# Mutating an antibody Fv against the RNA-binding protein KhpA

The target was KhpA, a bacterial RNA-binding protein, and the sequence used may represent one domain of it. The site comprised helical surfaces and adjoining loops, mixing hydrophobic and basic side chains.

Target sequence: MKEFLKNIVSAITDNSDTVEIEEINENDFWVYIIKVPETEVGKIIGRGGKVINSIRCLARIKGARDGKKVIVKINDQIGNGFSLPTVTADSSEESSSK

Starting antibody Fv: VH: QVQLQQSGAELVRPGTSVKVSCKASGYTKSDQITEWIKQRPGQGLEWIGVIIAVLDMVNYNEKFRVKATLTADKSSSTAYMQLSSLTSDDSAVYFCARGGLEYWGQGTLVTVSA VL: DIVMTQAAPSVPVTPGESVSISCRSSKSVPPIEGYKELFWFLQRPGQSPQVLIYRVSNRASGVPDRFSGSGSGTAFTLRISRVEAEDVGVYYCMQSSEDPDTFGSGTRLEIK

Here is the predicted structure of the unmutated complex.
């Protein structure tokens, strides 16, 4: 998962050396934090959130194959009042691009 | 520095199709995401859609879902927009943009004339 | 769709003076990932649009500090201090927080 996310984000950003993926396991959730400079954030979000939501969709599908609930965040800080959102996995709606 | 070169102006008849190209040169990984924008005099700017080539995904403004088809050739860093069933309302300048709207092509004038 | 309204189609200004350009949204612009994706663009005659401000108040690279953005909720403002001749053109706001992206109608800055 971590390598998968890093490969996608590195393809989108101008300086892939500044891309970090933090992985945190909290109970049944696997939280992945994409850490990029503020100048690259807009590229990861995309127009109307389309890029980040597409990344989340793929990550959710990949995690569901391993029985894992996956959460993807951008530049969020965990452990400073951290709380998990309620997540409902929908493994029946897969992207069939190509 | 990233430069976006669009194909030249088009003069076409109603009911036909046209394909506009947008090629990137220079170094940028953000060339995997191309957005398209329509500009008509007096109508301002309208967002058409985005192709996310690295994910093989396309998202359209619902207004343009039938009118426009976005494709990309990853090996040449070229994105394409095809406009179908052309009418006079499609006469406009069309821009491609990349890097989160930081880089814009020079625009392509499409004129639909009987 | 979120409608972006720029009530003034044209604003005349004397060089060296300051001007504000207003943009209003039909509803509160929702944050995406904690960010409000509201932009200001300048289009000079015969040119492509160029980004001036991203995320309400951040200047794009190479944009002079005489340009500043502000606002919240449904009301946003681009301020240009010490206007110069090269600032003439059409200024557009745009929201990118809710699909589809939508632009304001534009405000032409004119030197009088």
């Amino acid at each position: 998962m971590k390598e998968f996310l890093k490969n996608i984000v590195s393809a989108i950003t101008d300086n892939s050396d500044t891309v970090e993926i933090e992985e945190i396991n909290e109970n049944d959730f696997w939280v992945y934090i994409i850490k990029v400079p503020e100048t690259e954030v807009g590229k990861i979000i995309g127009r109307g959130g389309k890029v980040i939501n597409s990344i989340r969709c793929l990550a959710r599908i990949k995690g569901a194959r391993d029985g894992k609930k996956v959460i993807v965040k951008i530049n969020d800080q965990i452990g400073n009042g951290f709380s998990l959102p309620t997540v409902t996995a929908d493994s029946s709606e897969e992207s069939s691009s190509k | 520095q990233v430069q976006l070169q669009q194909s030249g102006a088009e003069l076409v008849r109603p009911g036909t199709s046209v394909k506009v190209s947008c090629k990137a040169s220079g170094y940028t990984k953000s060339d995997q995401i191309t957005e398209w924008i329509k500009q008509r005099p007096g109508q301002g700017l309208e967002w058409i859609g985005v192709i996310i080539a690295v994910l093989d995904m396309v998202n359209y403004n619902e207004k343009f879902r039938v009118k426009a088809t976005l494709t990309a050739d990853k090996s040449s860093s070229t994105a394409y927009m095809q406009l179908s069933s052309l009418t006079s309302d499609d006469s406009a300048v069309y821009f491609c943009a990349r890097g989160g709207l930081e880089y814009w092509g020079q625009g392509t004038l499409v004129t639909v004339s009987a | 769709d979120i409608v972006m309204t720029q009530a003034a189609p044209s604003v005349p200004v004397t060089p060296g003076e300051s001007v504000s350009i207003s943009c209003r949204s039909s509803k509160s612009v929702p944050p995406i990932e904690g960010y409000k994706e509201l932009f200001w663009f300048l289009q000079r005659p015969g040119q492509s649009p160029q980004v001036l401000i991203y995320r309400v108040s951040n200047r794009a690279s190479g944009v002079p500090d005489r340009f500043s953005g502000s606002g919240s909720g449904t009301a946003f403002t681009l301020r240009i201090s010490r206007v110069e001749a090269e600032d003439v053109g059409v200024y557009y706001c745009m929201q990118s927080s809710e699909d589809p992206d939508t632009f304001g109608s534009g405000t032409r800055l004119e030197i009088k």

All structures were computed, and every change in binding reflects a model's assessment of the interface, not a measurement. The prefixes H: and L: mark the antibody's heavy and light chains, each numbered sequentially, while unprefixed residues belong to the target.

In the starting model, CDR-H2 lay against Ile8, Ala11, Ile12, Val51 and Ser54. Salt bridges included H:Glu35 with Arg47, L:Asp99 with Lys50 and L:Glu33 with Arg56.

## Design 1: H:Ser30Leu

The H:Ser30Leu variant showed a gain in predicted binding over the starting Fv. In CDR-H1, the serine had only grazed Ala11, Ile12 and Asp14, and the leucine found no steady partner. The benefit may have been indirect, since H:Lys29 gained a hydrogen bond to the Ser10 backbone, H:Val50 met Lys50 and H:Leu55 reached Ile55. The mutation was kept.

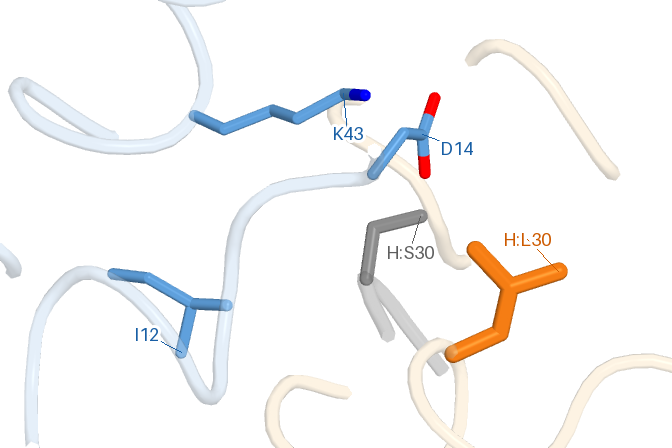
H:Ser30Leu near Ile12, Asp14 and Lys43, with the old side chain gray, the new one orange and target residues blue. The close-ups each come from a single predicted structure, whose polar contacts are dashed; the description keeps to bonds found in a majority of the models.

## Design 2: H:Glu35Asp

Carrying H:Glu35Asp, the binder was predicted to bind about as well as the best design so far. The shorter CDR-H1 acid retained the salt bridge to Arg47 but no longer packed against it, suggesting that charge mattered more than length. Design 1 remained the reference.

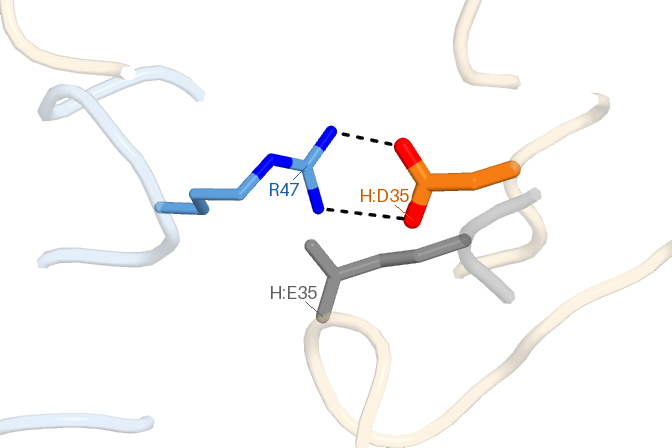
H:Glu35Asp beside Arg47.

## Design 3: H:Tyr27Phe/L:Ser96Val/L:Asp99Ser

When H:Tyr27Phe/L:Ser96Val/L:Asp99Ser was modeled, the complex was greatly destabilized and could not be placed reliably. H:Tyr27 in CDR-H1 had hydrogen-bonded to the Asp14 backbone. In CDR-L3, L:Ser96 had hydrogen-bonded to Gly48 and L:Asp99 had paired with Lys50. Two hydroxyls and a charge disappeared together, so no single loss could be blamed. The set was discarded.

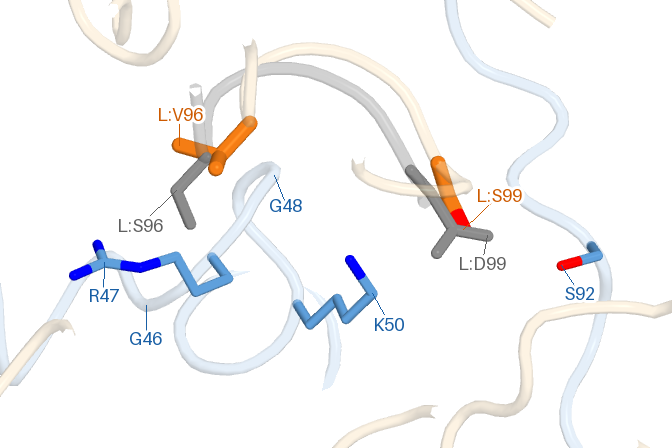
L:Ser96Val and L:Asp99Ser with Gly46, Arg47, Gly48, Lys50 and Ser92.

## Design 4: H:Lys29Leu/H:Gly100Pro/L:Asp101Ala

For H:Lys29Leu/H:Gly100Pro/L:Asp101Ala, predicted binding fell far below the best design so far, with no dependable docking arrangement. H:Lys29 had hydrogen-bonded to the Ser10 and Thr13 backbones, while L:Asp101 in CDR-L3 had contacted Arg47 and hydrogen-bonded to the Gly48 backbone. Losing these polar groups could have hurt, as could stiffening CDR-H3 with a proline near Arg47. None was kept.

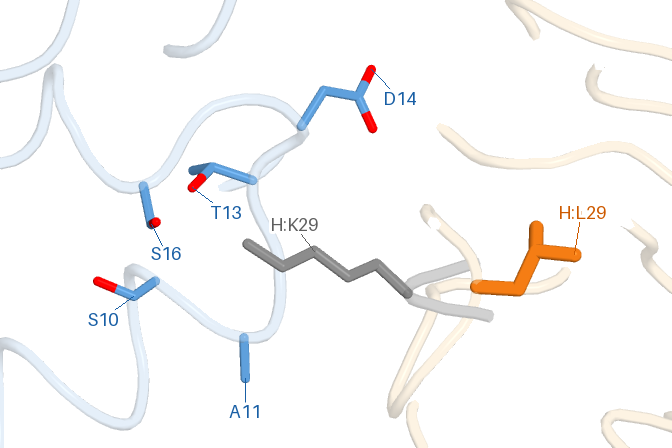
H:Lys29Leu with Ser10, Ala11, Thr13, Asp14 and Ser16.

## Design 5: H:Ile33Leu/H:Glu35Asp/H:Gly100Glu

With H:Ile33Leu/H:Glu35Asp/H:Gly100Glu, the modeled interaction was stronger than that of the best design so far. The binder shifted, and H:Leu33 in CDR-H1 kept the isoleucine's contact with Val51 but lost Ile12, which H:Val54 picked up. H:Asp35 still paired with Arg47, and H:Glu100 packed against that arginine where glycine had hardly reached it. L:Glu37 also gained a hydrogen bond to the Gly48 backbone.

Another acid near Arg47 plausibly helped, though no salt bridge from it appeared. Because H:Glu35Asp alone had been neutral, the gain probably involved the other mutations or the combination. All three were carried forward.

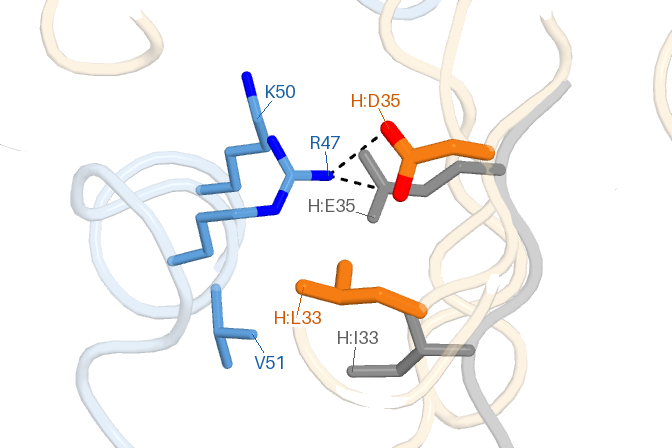
H:Ile33Leu and H:Glu35Asp with Arg47, Lys50 and Val51, the old binder overlaid on the new pose.

## Design 6: H:Leu55Trp/L:Asp99Glu

Modeling H:Leu55Trp/L:Asp99Glu stabilized the complex relative to Design 5, and the pose moved again. In CDR-H2, the leucine had touched Ile8, Ser54, Ile55 and Leu58. The tryptophan kept these and added Ile12 and Val51, its broad ring apparently suiting this largely hydrophobic helical surface. L:Glu99 preserved the salt bridge to Lys50. Their separate contributions were unknown, and both were retained.

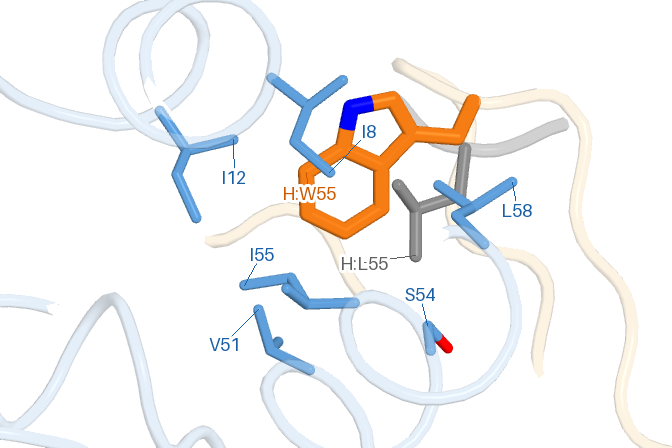
H:Leu55Trp with Ile8, Ile12, Val51, Ser54, Ile55 and Leu58, the old binder overlaid on the new pose.

## Design 7: H:Leu30Lys/L:Ile32Thr/L:Tyr35Asn

The H:Leu30Lys/L:Ile32Thr/L:Tyr35Asn variant gave a predicted gain over the best design so far. H:Lys30 packed against Lys43, whereas the leucine had lacked a steady contact. In CDR-L1, L:Thr32 lay on Gly48 as isoleucine had, and neither tyrosine nor asparagine at L:35 engaged the target consistently. The binder shifted and L:Glu33 gained contact with Ile52, but these modest changes did not clearly explain the result. All three mutations were adopted.

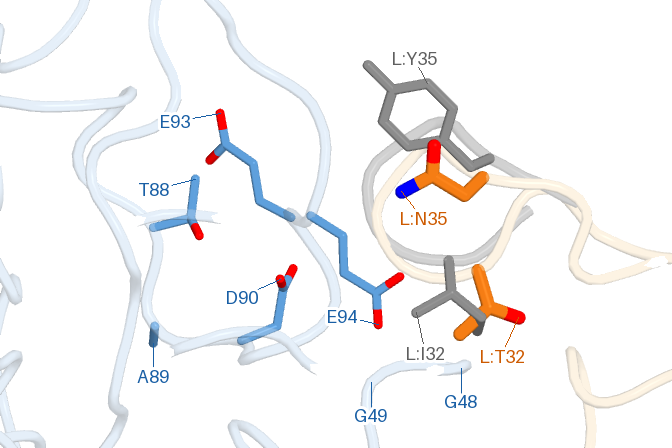
L:Ile32Thr and L:Tyr35Asn with Gly48, Gly49, Thr88, Ala89, Asp90, Glu93 and Glu94.

## Design 8: L:Ser96Asn

Carrying L:Ser96Asn, the binder was expected to bind far more weakly than Design 7. Like serine, the asparagine packed against Arg47 and hydrogen-bonded to it. However, L:Glu37 in CDR-L1 lost its Arg47 contact and its hydrogen bond to the Gly48 backbone. The larger amide may have disturbed the fit around this target loop. Serine was retained.

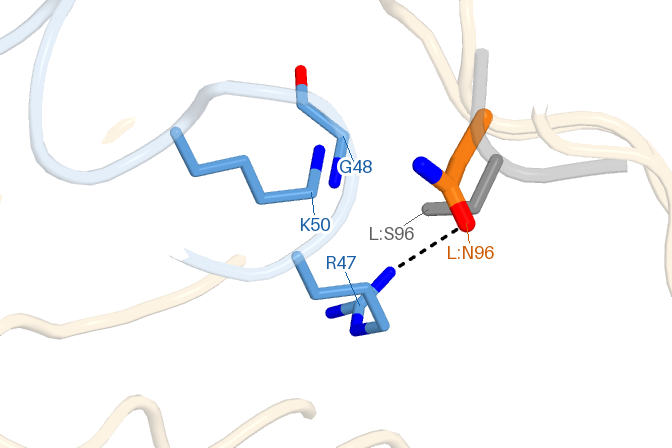
L:Ser96Asn with Arg47, Gly48 and Lys50.

## Design 9: H:Leu33Met/L:Ser96Gly/L:Glu99Ser

When H:Leu33Met/L:Ser96Gly/L:Glu99Ser was modeled, the complex was less stable than the best design so far. Methionine touched only Val51, where leucine had also met Arg47 and Lys50. L:Gly96 traded the Arg47 contacts for a backbone hydrogen bond with Gly48, and L:Ser99 lost the Lys50 salt bridge. L:Glu33 also parted from Arg56. A looser hold on the basic residues was the likely cost, and the set was dropped.

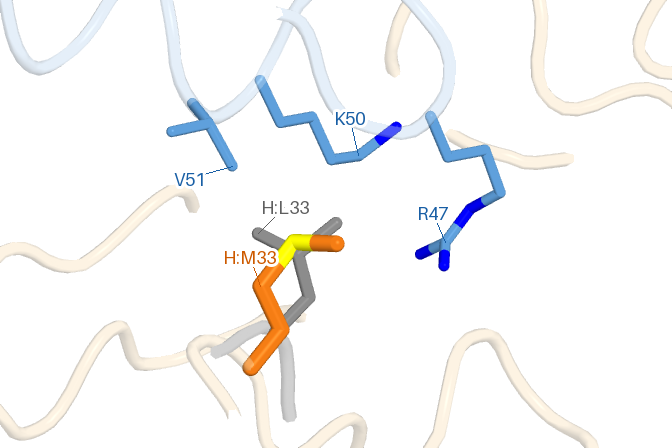
H:Leu33Met with Arg47, Lys50 and Val51.

## Design 10: H:Ile52Val/H:Leu101Met/L:Ser97Tyr

For H:Ile52Val/H:Leu101Met/L:Ser97Tyr, the result was a large loss in computed binding against Design 7. H:Val52 in CDR-H2 gave up a marginal contact with Val51, and H:Met101 in CDR-H3 packed on Arg47 as leucine had. L:Tyr97 found no steady partner where serine had brushed Gly48. Meanwhile, CDR-L1 lost packing on Ile45, Gly48 and Ile52. The bulky tyrosine may have displaced that loop, but it was not tested alone. Nothing was carried forward.

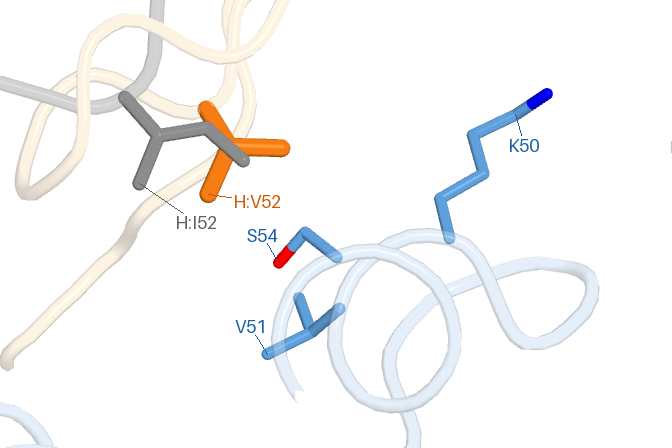
H:Ile52Val with Lys50, Val51 and Ser54.

## Design 11: H:Leu101Ile/L:Glu37Met

With H:Leu101Ile/L:Glu37Met, the predicted interaction was weaker than that of the best design so far. H:Ile101 still packed against Arg47. L:Met37 only skimmed Gly48, losing the glutamate's backbone hydrogen bond and Arg47 contact. The pose shifted, and the salt bridge from L:Glu33 to Arg56 broke. Methionine seemed a poor substitute for a strong hydrogen-bond acceptor, although the isoleucine could also have contributed. Both were set aside.

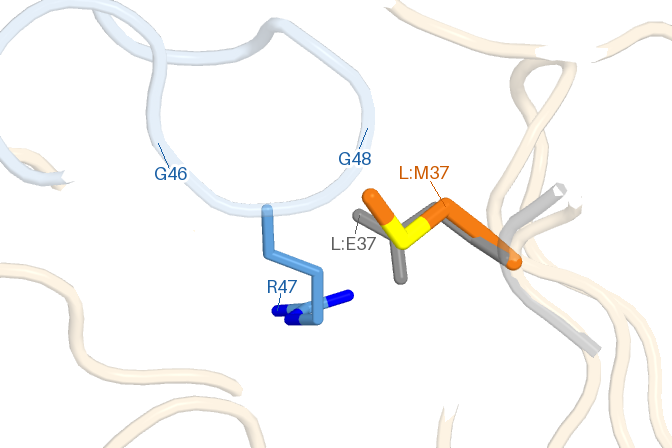
L:Glu37Met with Gly46, Arg47 and Gly48.

## Design 12: H:Trp55Leu/L:Ser96Ala/L:Glu99Asp

Modeling H:Trp55Leu/L:Ser96Ala/L:Glu99Asp destabilized the complex relative to Design 7. H:Leu55 no longer covered Ile12 and Val51, L:Ala96 touched Arg47 without hydrogen-bonding to it, and L:Asp99 kept the Lys50 salt bridge. The result fitted a preference for tryptophan at H:55, but the missing serine hydroxyl could also have explained it. The best design so far stood.

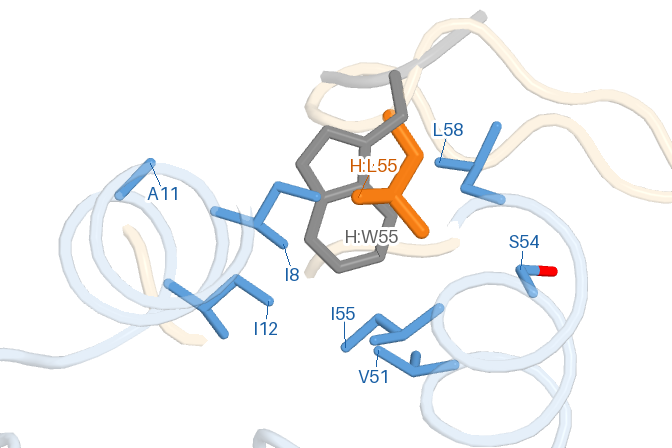
H:Trp55Leu with Ile8, Ala11, Ile12, Val51, Ser54, Ile55 and Leu58.

## Design 13: L:Asp101Leu

The L:Asp101Leu variant showed a steep loss in predicted binding against the best design so far, and its placement became uncertain. The aspartate had formed salt bridges with both Arg47 and Lys50, which leucine cannot do. As a lone mutation, this was the clearest evidence that a particular acid anchored the interface. Aspartate stayed.

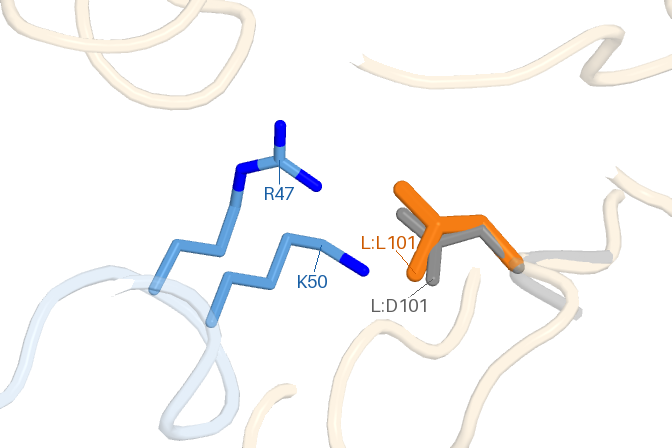
L:Asp101Leu with Arg47 and Lys50, the variant overlaid on the earlier design's pose.

## Design 14: H:Asp35Thr/H:Leu101Asn

Carrying H:Asp35Thr/H:Leu101Asn, the binder formed a much weaker modeled interaction than Design 7. The aspartate's salt bridge and the leucine's packing on Arg47 both vanished, and neither replacement made a steady contact. The pose shifted, and new contacts from H:Glu100 to Gly46 and Gly48 apparently did not compensate. The pair was discarded.

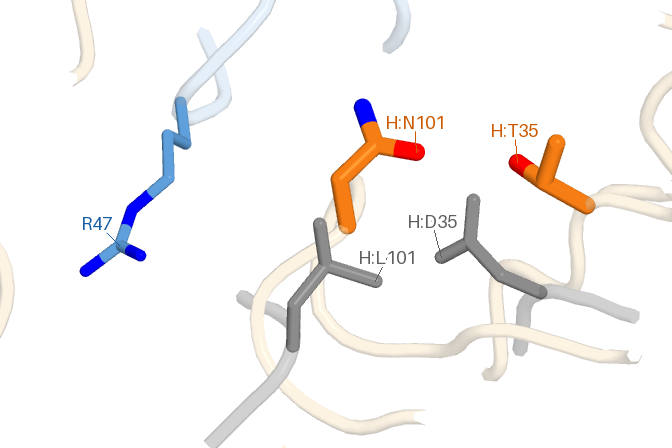
H:Asp35Thr and H:Leu101Asn near Arg47.

## Design 15: H:Lys29Phe/H:Asp35Glu/L:Asp101Met

When H:Lys29Phe/H:Asp35Glu/L:Asp101Met was modeled, the complex was far less stable than the best design so far and had no trustworthy pose. H:Lys29 had only lightly touched Ile12 and Thr13, and glutamate at H:35 had paired with Arg47 in earlier designs. Losing the L:Asp101 salt bridges to Arg47 and Lys50 was therefore the likeliest cause, consistent with Design 13. None was kept.

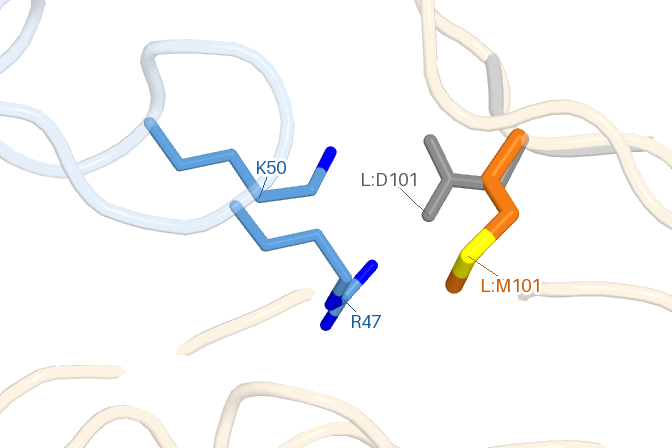
L:Asp101Met with Arg47 and Lys50, the variant overlaid on the earlier design's pose.

## The final design

Design 7 was the best overall, with a confidently modeled interface and far better predicted binding than the starting Fv. It carried H:Ser30Lys/H:Ile33Leu/H:Glu35Asp/H:Leu55Trp/H:Gly100Glu and L:Ile32Thr/L:Tyr35Asn/L:Asp99Glu.

Final sequence: VH: QVQLQQSGAELVRPGTSVKVSCKASGYTKKDQLTDWIKQRPGQGLEWIGVIIAVWDMVNYNEKFRVKATLTADKSSSTAYMQLSSLTSDDSAVYFCARGELEYWGQGTLVTVSA VL: DIVMTQAAPSVPVTPGESVSISCRSSKSVPPTEGNKELFWFLQRPGQSPQVLIYRVSNRASGVPDRFSGSGSGTAFTLRISRVEAEDVGVYYCMQSSEEPDTFGSGTRLEIK

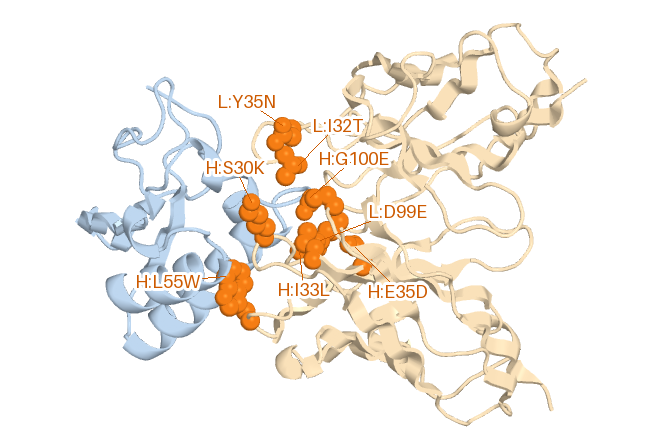
The final complex, with the target pale blue, the binder pale orange and side chains that differ from the start as orange spheres.

## What this target wants from a binder

The predictions favored acids facing the target's basic residues: aspartate at L:101 for Arg47 and Lys50, either acid at H:35 for Arg47, and an acid at L:99 for Lys50. The best model also had L:Glu33 paired with Arg56 and L:Glu37 bonded to the Gly48 backbone. Serine at L:96, small yet able to hydrogen-bond, appeared to suit the loop around Arg47.

The favored designs also supplied nonpolar packing, with leucines at H:33 and H:101 against Arg47 and tryptophan at H:55 across Ile8, Ile12, Val51, Ile55 and Leu58. These preferences were less certain because they came from combined mutations.

The predictions argued most directly against a hydrophobic residue at L:101 and asparagine at L:96. More tentatively, they disfavored tyrosine at L:97 and removing the acids at H:35, L:37 or L:99.